A leucine on one helix of the target sits in the middle of the binding site, with alanines beside it and glutamates along the edge. The target is a bacterial 4Fe-4S dicluster domain-containing protein, and the binder is a 65-residue minibinder. All structures and outcomes here are computed; none has been measured.

Target sequence: MAANSLPGRTRRSLFRGGTAATQAAGPAAPRPPVATDAPRWGMVIDLARCIGCQSCTLACAEENGLPAGGALTSVPVREVARHGAPRLEMLPLLCNHCAEAPCIPVCPVGASVQRPDGIVLVDADACIGCGYCVQACPYDARRLDAETGTADACSFCAHRLDAGLLPACVESCTGGARIFGDLNDPVSAPNRALAGREARVLQPARRTAPQVFYFGLATAQED

Starting binder: RHEKVIRILRSKGIVHERGIYTVQISPDATLLIKEDGDNFRVAKLQDGKITLEKISKEEFVERIR

Predicted structure:
Amino acid sequence: MAANSLPGRTRRSLFRGGTAATQAAGPAAPRPPVATDAPRWGMVIDLARCIGCQSCTLACAEENGLPAGGALTSVPVREVARHGAPRLEMLPLLCNHCAEAPCIPVCPVGASVQRPDGIVLVDADACIGCGYCVQACPYDARRLDAETGTADACSFCAHRLDAGLLPACVESCTGGARIFGDLNDPVSAPNRALAGREARVLQPARRTAPQVFYFGLATAQED
Amino acid sequence: RHEKVIRILRSKGIVHERGIYTVQISPDATLLIKEDGDNFRVAKLQDGKITLEKISKEEFVERIR
Repeated sequence: MAANSLPGRTRRSLFRGGTAATQAAGPAAPRPPVATDAPRWGMVIDLARCIGCQSCTLACAEENGLPAGGALTSVPVREVARHGAPRLEMLPLLCNHCAEAPCIPVCPVGASVQRPDGIVLVDADACIGCGYCVQACPYDARRLDAETGTADACSFCAHRLDAGLLPACVESCTGGARIFGDLNDPVSAPNRALAGREARVLQPARRTAPQVFYFGLATAQED
Repeated sequence: RHEKVIRILRSKGIVHERGIYTVQISPDATLLIKEDGDNFRVAKLQDGKITLEKISKEEFVERIR
């Protein structure tokens, strides 16, 4: 008698977080603001505002000239459990620009680096294509570019930020789901959004200290 | 200036800011369109593939009819 009726544990697709609980969402707050001259770039993604239109994916590809490699952000659809029933979730994904980024120390040639403003980058000219950083990333946010043989990932559109502009994916987000700004500024858009709301991160057990946070991200119980 | 083309884009799509539009042209095809002088820069997502092209504004109007 599966008294495990509600848990959807009997519905294997509904309990995605069961065996992957360490990969599931968990509560997290950004590190506190630090008074400094350098920004600390971060993003809050409110899943309830995402309509799945793919504007962000297309904007990323156009901005970064990526037809052969595709966009560096995606919005896959995944099945999650909500109150014991299956539901579809649009999940915007990109590099999390982690403060404890595992992709940096594994680089044998120093091509995987982090700027003072927290942006994690690959120096393609230095990269030897070993793929260690691709293996180290728990989010699958890095890839080897098939044409160059070097690692590639989202840059938070560093070239746009350096020019005072928002990332292309943020600028083109129809629902305003991607909330971007300086986490060291207590009144920045992401910090205002975080006030009074619990945010979650992907794969909190990996302890990467990601700078991408989510509202409404399913947990193992709600998956 | 192609005001008629812009009016069509505003009626068929989502306007992000001046000169940037998203249009769903079928259940499985979406365009992001950015003005570039007398042309548009167009990113198309269809069947999981992204293609980029630059197309005249006049030709673009014919395509989205």

The binder's strands surround that leucine, target L58, with T30, L32, A43, L45 and I50. Binder K34 and R41 form salt bridges with target E62, while binder H16 and T22 hydrogen-bond to target S55. Substitutions are always in the binder, and each mutant is compared with the baseline, the best design so far.

Say we engineer E17R/L45T/I50L into the binder: gain, loss or no real change? A large predicted loss, with no reliable pose. L45 and I50 both rest on target L58, so a small polar threonine and a differently branched leucine may spoil the fit. E17R, near target E171, cannot be judged separately.

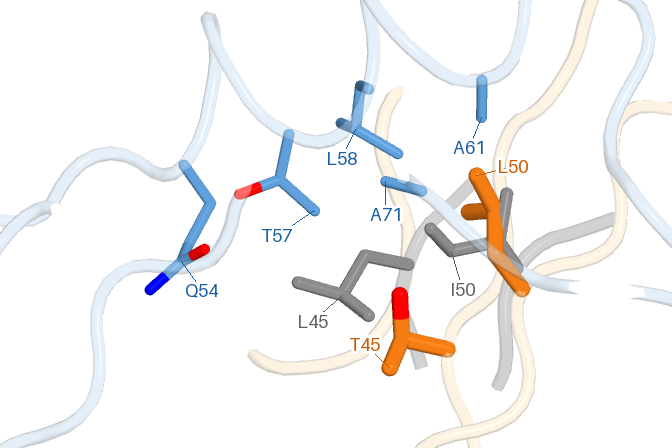
I50L and L45T overlaid on the baseline pose near target Q54, L58 and A61, with old side chains gray, new ones orange and target residues blue. Throughout, dashed lines are the polar contacts of just the one model drawn; only those that persist from model to model count as bonds in the text.

Does E17V/T22S/L52K make the binder stickier? No, it is predicted to be far less sticky, and its placement is uncertain. Valine removes a like charge near target E171, and serine keeps the hydroxyl T22 offers target S55. Lysine puts a charge where L52 covers target A61, E62 and G65, a plausible but unproven culprit.

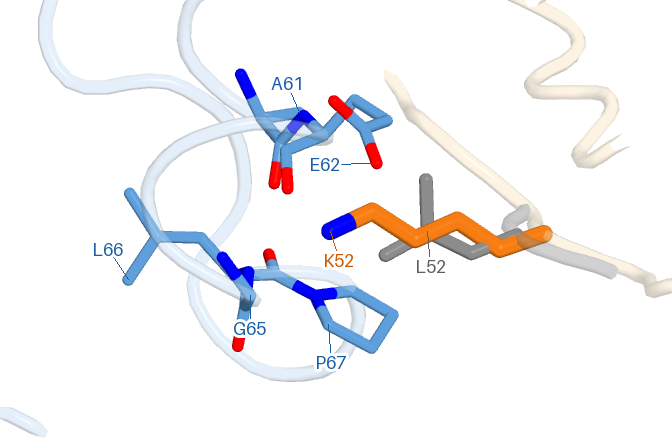
L52K overlaid on the baseline pose beside target A61, E62 and G65.

Can you tell whether H2L/K34R affects binding? It seems to: predicted binding weakens, and no clear pose emerges. H2 has no lasting target contact, so suspicion falls on K34 and its salt bridge to target E62, though this pair cannot settle the matter.

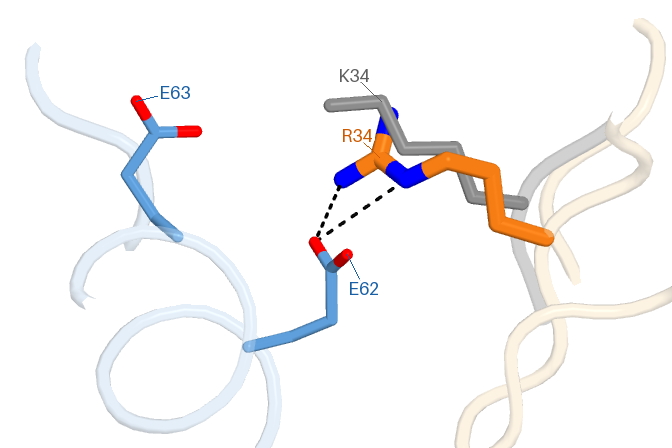
K34R with target E62 and E63.

Were the binder to carry A43F, how would it fare? Likely far worse than the baseline, with no dependable docking. Alanine's methyl group already reaches target L58, so a phenyl ring probably has no room.

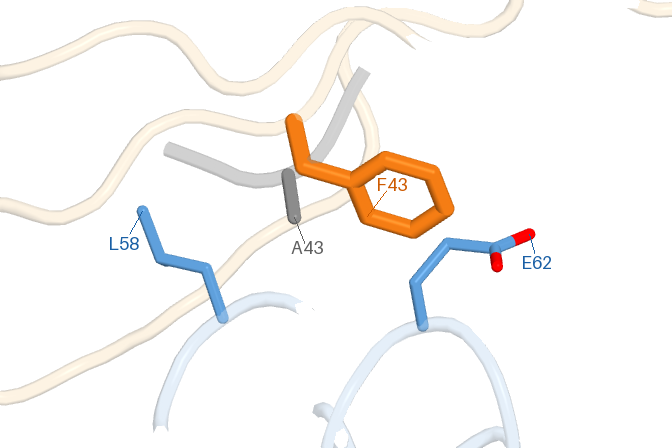
A43F overlaid on the baseline pose by target L58 and E62.

Does E17R/R18K leave affinity intact? No, predicted affinity actually increases. Where E17 faced target E171 with a like charge, R17 makes a salt bridge, and binder I20 now also touches E171. Position 18 has no lasting contact either way, so charge reversal is the likelier explanation. Both substitutions enter the baseline.

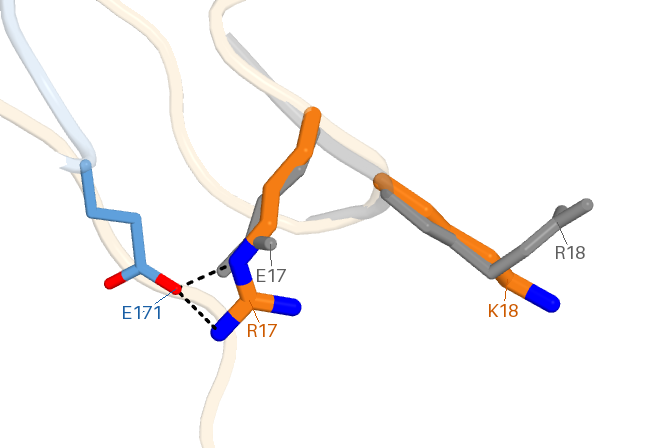
E17R and R18K with target E171.

Suppose we introduce H16K: gain, loss or no real change? A large computed loss. Histidine hydrogen-bonds to target S55 and the backbone of S172. Lysine gives up those bonds for one to the backbone of target C173, and binder K34 stops packing against target E62. The compact ring seems to suit this pose better than a long, flexible chain.

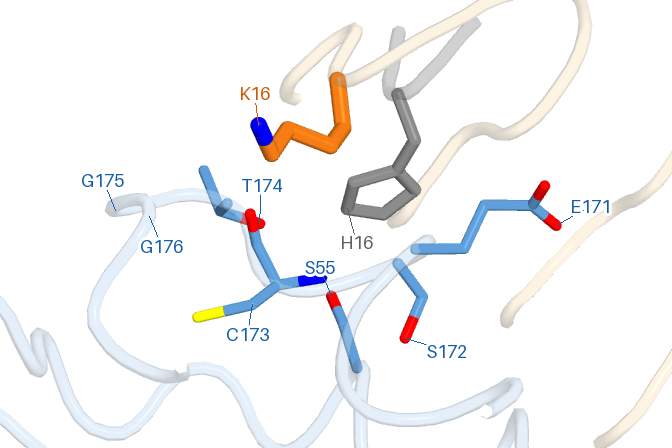
H16K among target S55, S172, C173 and T174.

Does A43V/L45I make the binder stickier? No, far less so in the model, which cannot place it reliably. Both positions touch target L58, and L45 also meets target Q54. The replacements stay hydrophobic but branch close to the backbone, which may crowd a snug patch.

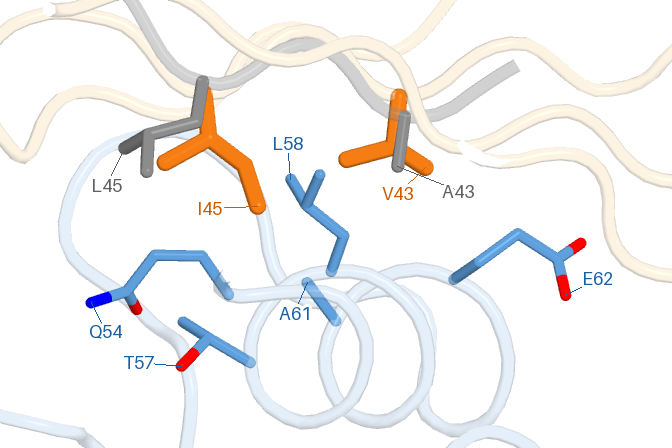
A43V and L45I overlaid on the baseline pose near target Q54 and L58.

Would L32I/R41H/L45P affect binding? It appears so: predicted binding weakens sharply, leaving no trustworthy pose. Isoleucine reshapes the side chain lying on target S55, L58 and A59. Mostly neutral histidine is a poor substitute in the salt bridge to target E62, and proline tends to disrupt strands. Any could be responsible.

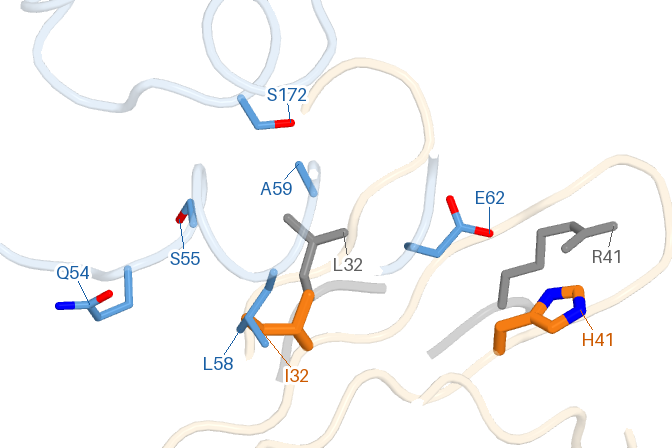
L32I and R41H overlaid on the baseline pose near target S55, L58, A59 and E62.

How would a binder carrying L52R fare? Likely far worse than the baseline, with its position unresolved. Although target E62 is close, leucine also covers target A61 and G65. This lone substitution suggests the spot needs nonpolar cover more than another positive charge.

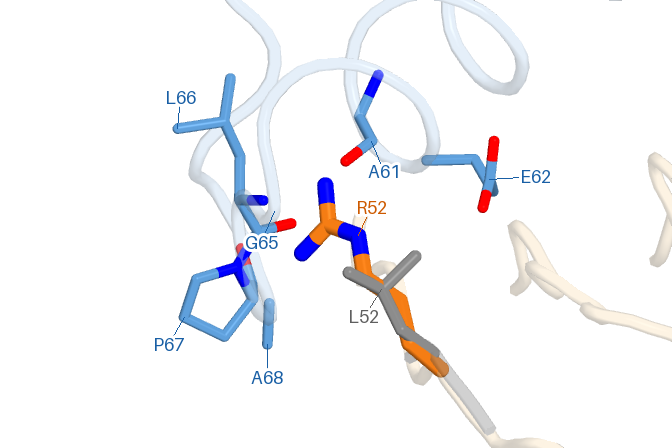
L52R overlaid on the baseline pose beside target A61, E62 and G65.

Does K34R alone leave affinity intact? No, predicted affinity drops steeply and the pose becomes uncertain. Here K34 bridges target E62 and E63, close to the positive target R160. Arginine keeps the charge, but its broad, flat tip may not fit among them.

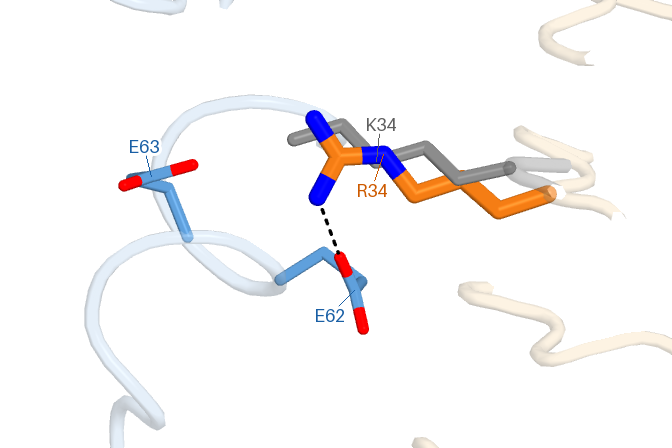
K34R with target E62 and E63.

Say we make R17N/K34Y/L52K: gain, loss or no real change? A large predicted loss, without a settled pose. Asparagine and tyrosine remove the charges that pair with target E171, E62 and E63, while lysine replaces the leucine over target A61. Their shares cannot be separated.

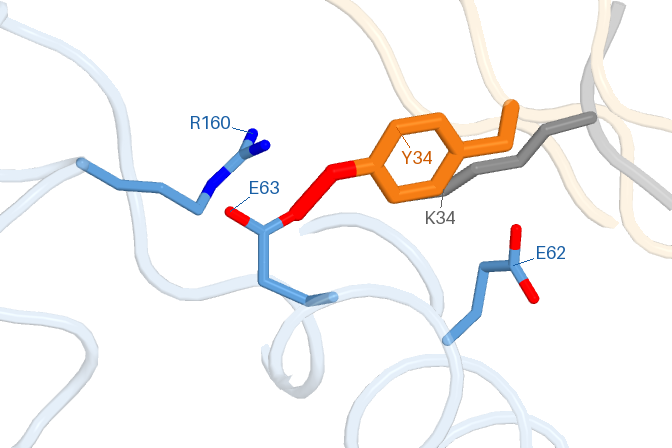
K34Y near target E62, E63 and R160.

Is the binder stickier with I50E/L52R? No, it is expected to be far less sticky, and it finds no convincing placement. Charges replace hydrophobic side chains lying on target L58 and A61. L52R already fares badly alone, and glutamate at 50 does not rescue it.

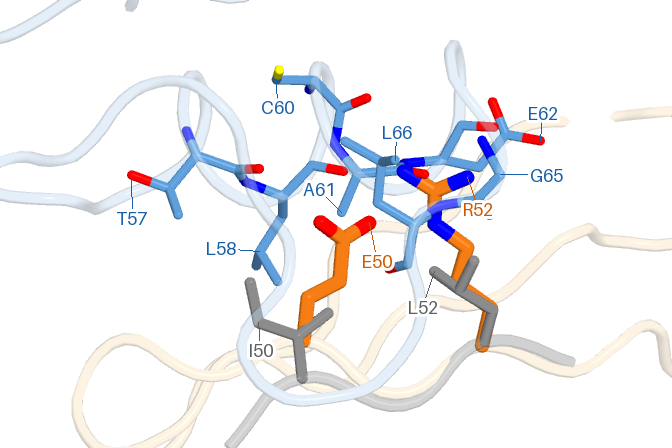
I50E and L52R overlaid on the baseline pose near target L58, A61 and E62.

Can you tell whether H2N/K34R/K49E affects binding? It seems to: computed binding weakens greatly, and the docking is unreliable. Neither H2 nor K49 keeps contact with the target, so disturbing K34's bridges to target E62 and E63 could be explanation enough.

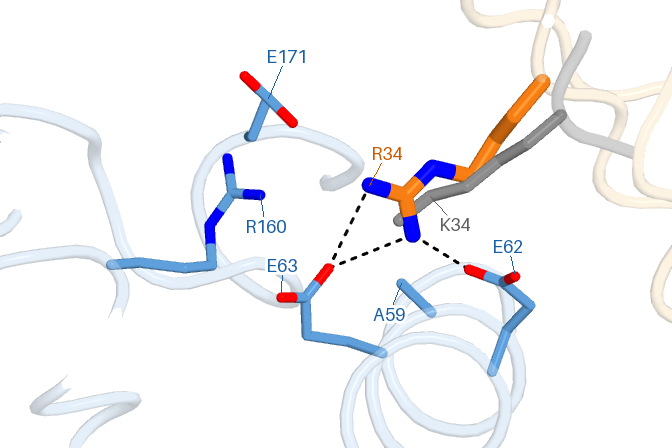
K34R near target E62, E63 and R160.

Were the binder to carry R17Q/K34R, how would it compare? Likely far below the baseline, with no clear pose. Neutral glutamine cannot keep the salt bridge to target E171, but its cost is unknown because K34R is so damaging in the model by itself.

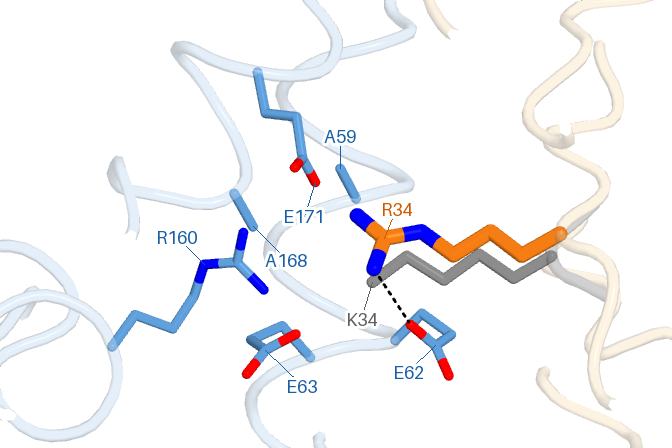
K34R among target E62, E63, R160 and E171.

Does R10E/Q24F/R41K leave affinity intact? No, it rises in the prediction. K41 keeps the salt bridge to target E62, and positions 10 and 24 have no lasting target contact before or after. The pose shifts, however. Binder K18 now meets target S172 and hydrogen-bonds to the C173 backbone, and the backbone of binder I20 bonds to target E171. Meanwhile binder I14 leaves target T174, and H16 leaves S172. The contacts do not reveal which substitution drives this, and all three join the baseline.

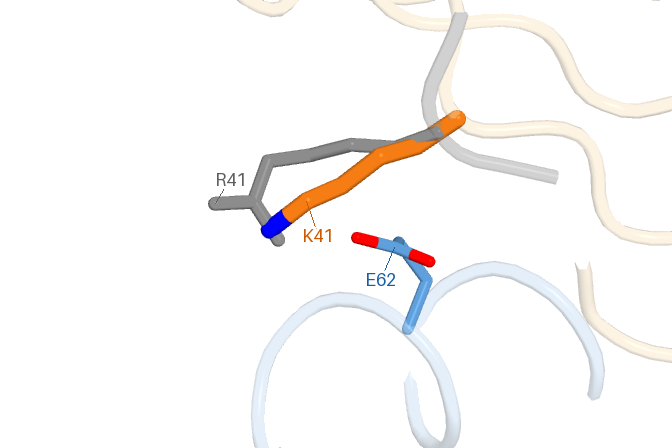
R41K with target E62.

Suppose we build in K18Q/G19E/Y21E: gain, loss or no real change? A large modelled loss, with no dependable pose. Glutamine may not reproduce K18's bond to the target C173 backbone. The Y21 ring, which lies across target A59, A168, E171 and S172, disappears, and both new glutamates would sit near the negative E171.

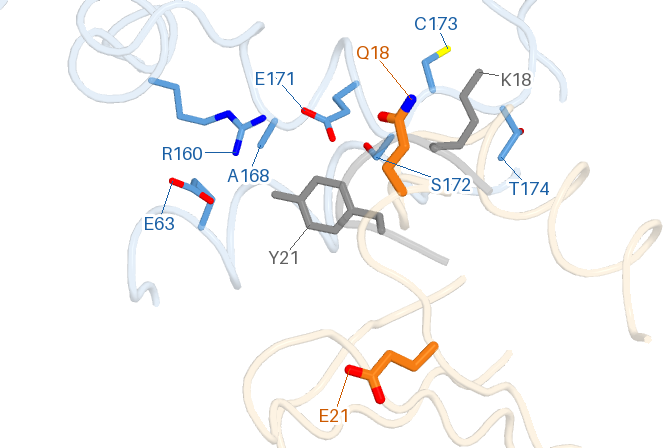
Y21E and K18Q overlaid on the baseline pose near target A168, E171, S172 and C173.

Does T30Q/K34R make the binder stickier? No, it is predicted to be much less sticky, and cannot be placed with certainty. T30 touches target L58 and hydrogen-bonds to the target C53 backbone, a fit the longer glutamine may miss. K34, here paired with target E63, again becomes arginine, which obscures glutamine's effect.

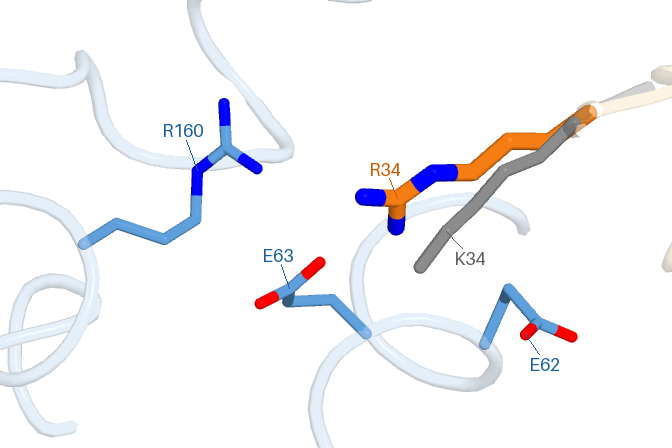
K34R overlaid on the baseline pose near target E62, E63 and R160.

Would V23I affect binding? It seems to: predicted binding improves. Isoleucine touches target S55 and T174 just as valine does, and its extra carbon may fill the space better. Binder K34 regains its packing on target E62, while binder T30 loses its bond to target C53. The substitution is kept.

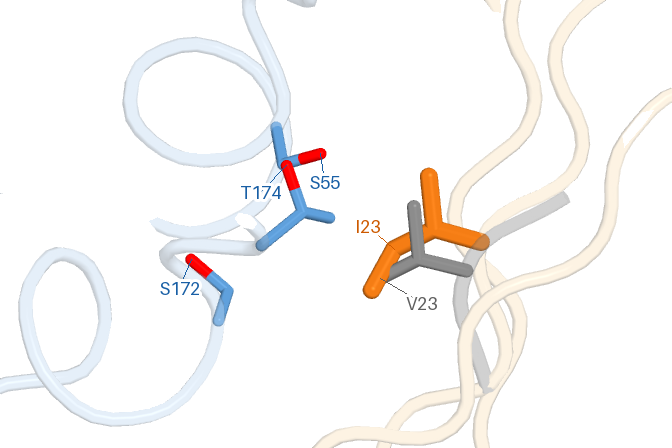
V23I with target S55, S172 and T174.

The best design overall carries R10E/E17R/R18K/V23I/Q24F/R41K. It is predicted to bind far better than the starting binder, with a confidently modelled interface.

Final binder: RHEKVIRILESKGIVHRKGIYTIFISPDATLLIKEDGDNFKVAKLQDGKITLEKISKEEFVERIR

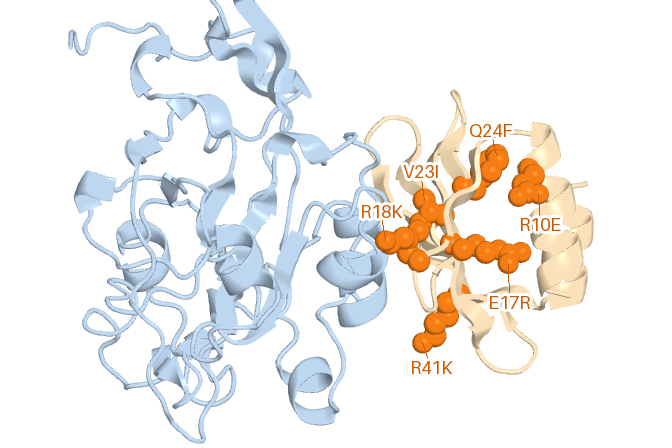
The final complex, target pale blue and binder pale orange, with side chains that differ from the start as orange spheres.

The predictions favor close-fitting, mostly nonpolar cover for target L58, supplied by binder T30, L32, A43, L45 and I50, with a small residue at 43. They favor leucine at binder 52 over target A61 and G65, and positive side chains at 34 and 41 facing target E62, with lysine specifically at 34.

Along target E171 to T174, the favored binder offers the Y21 ring, a hydrophobic I23, a backbone hydrogen bond from I20, and K18 reaching the C173 backbone. Histidine is preferred to lysine at 16, at least in the earlier pose. Arginine at 17 accompanies a predicted gain, although its salt bridge is not among the final contacts.

The clearest things to avoid, by these predictions, are a bulky ring at binder 43 and arginine at 34 or 52. Acidic residues near target E171 and reshaped or polar side chains around target L58 also look unfavorable, though that evidence comes only from combined substitutions.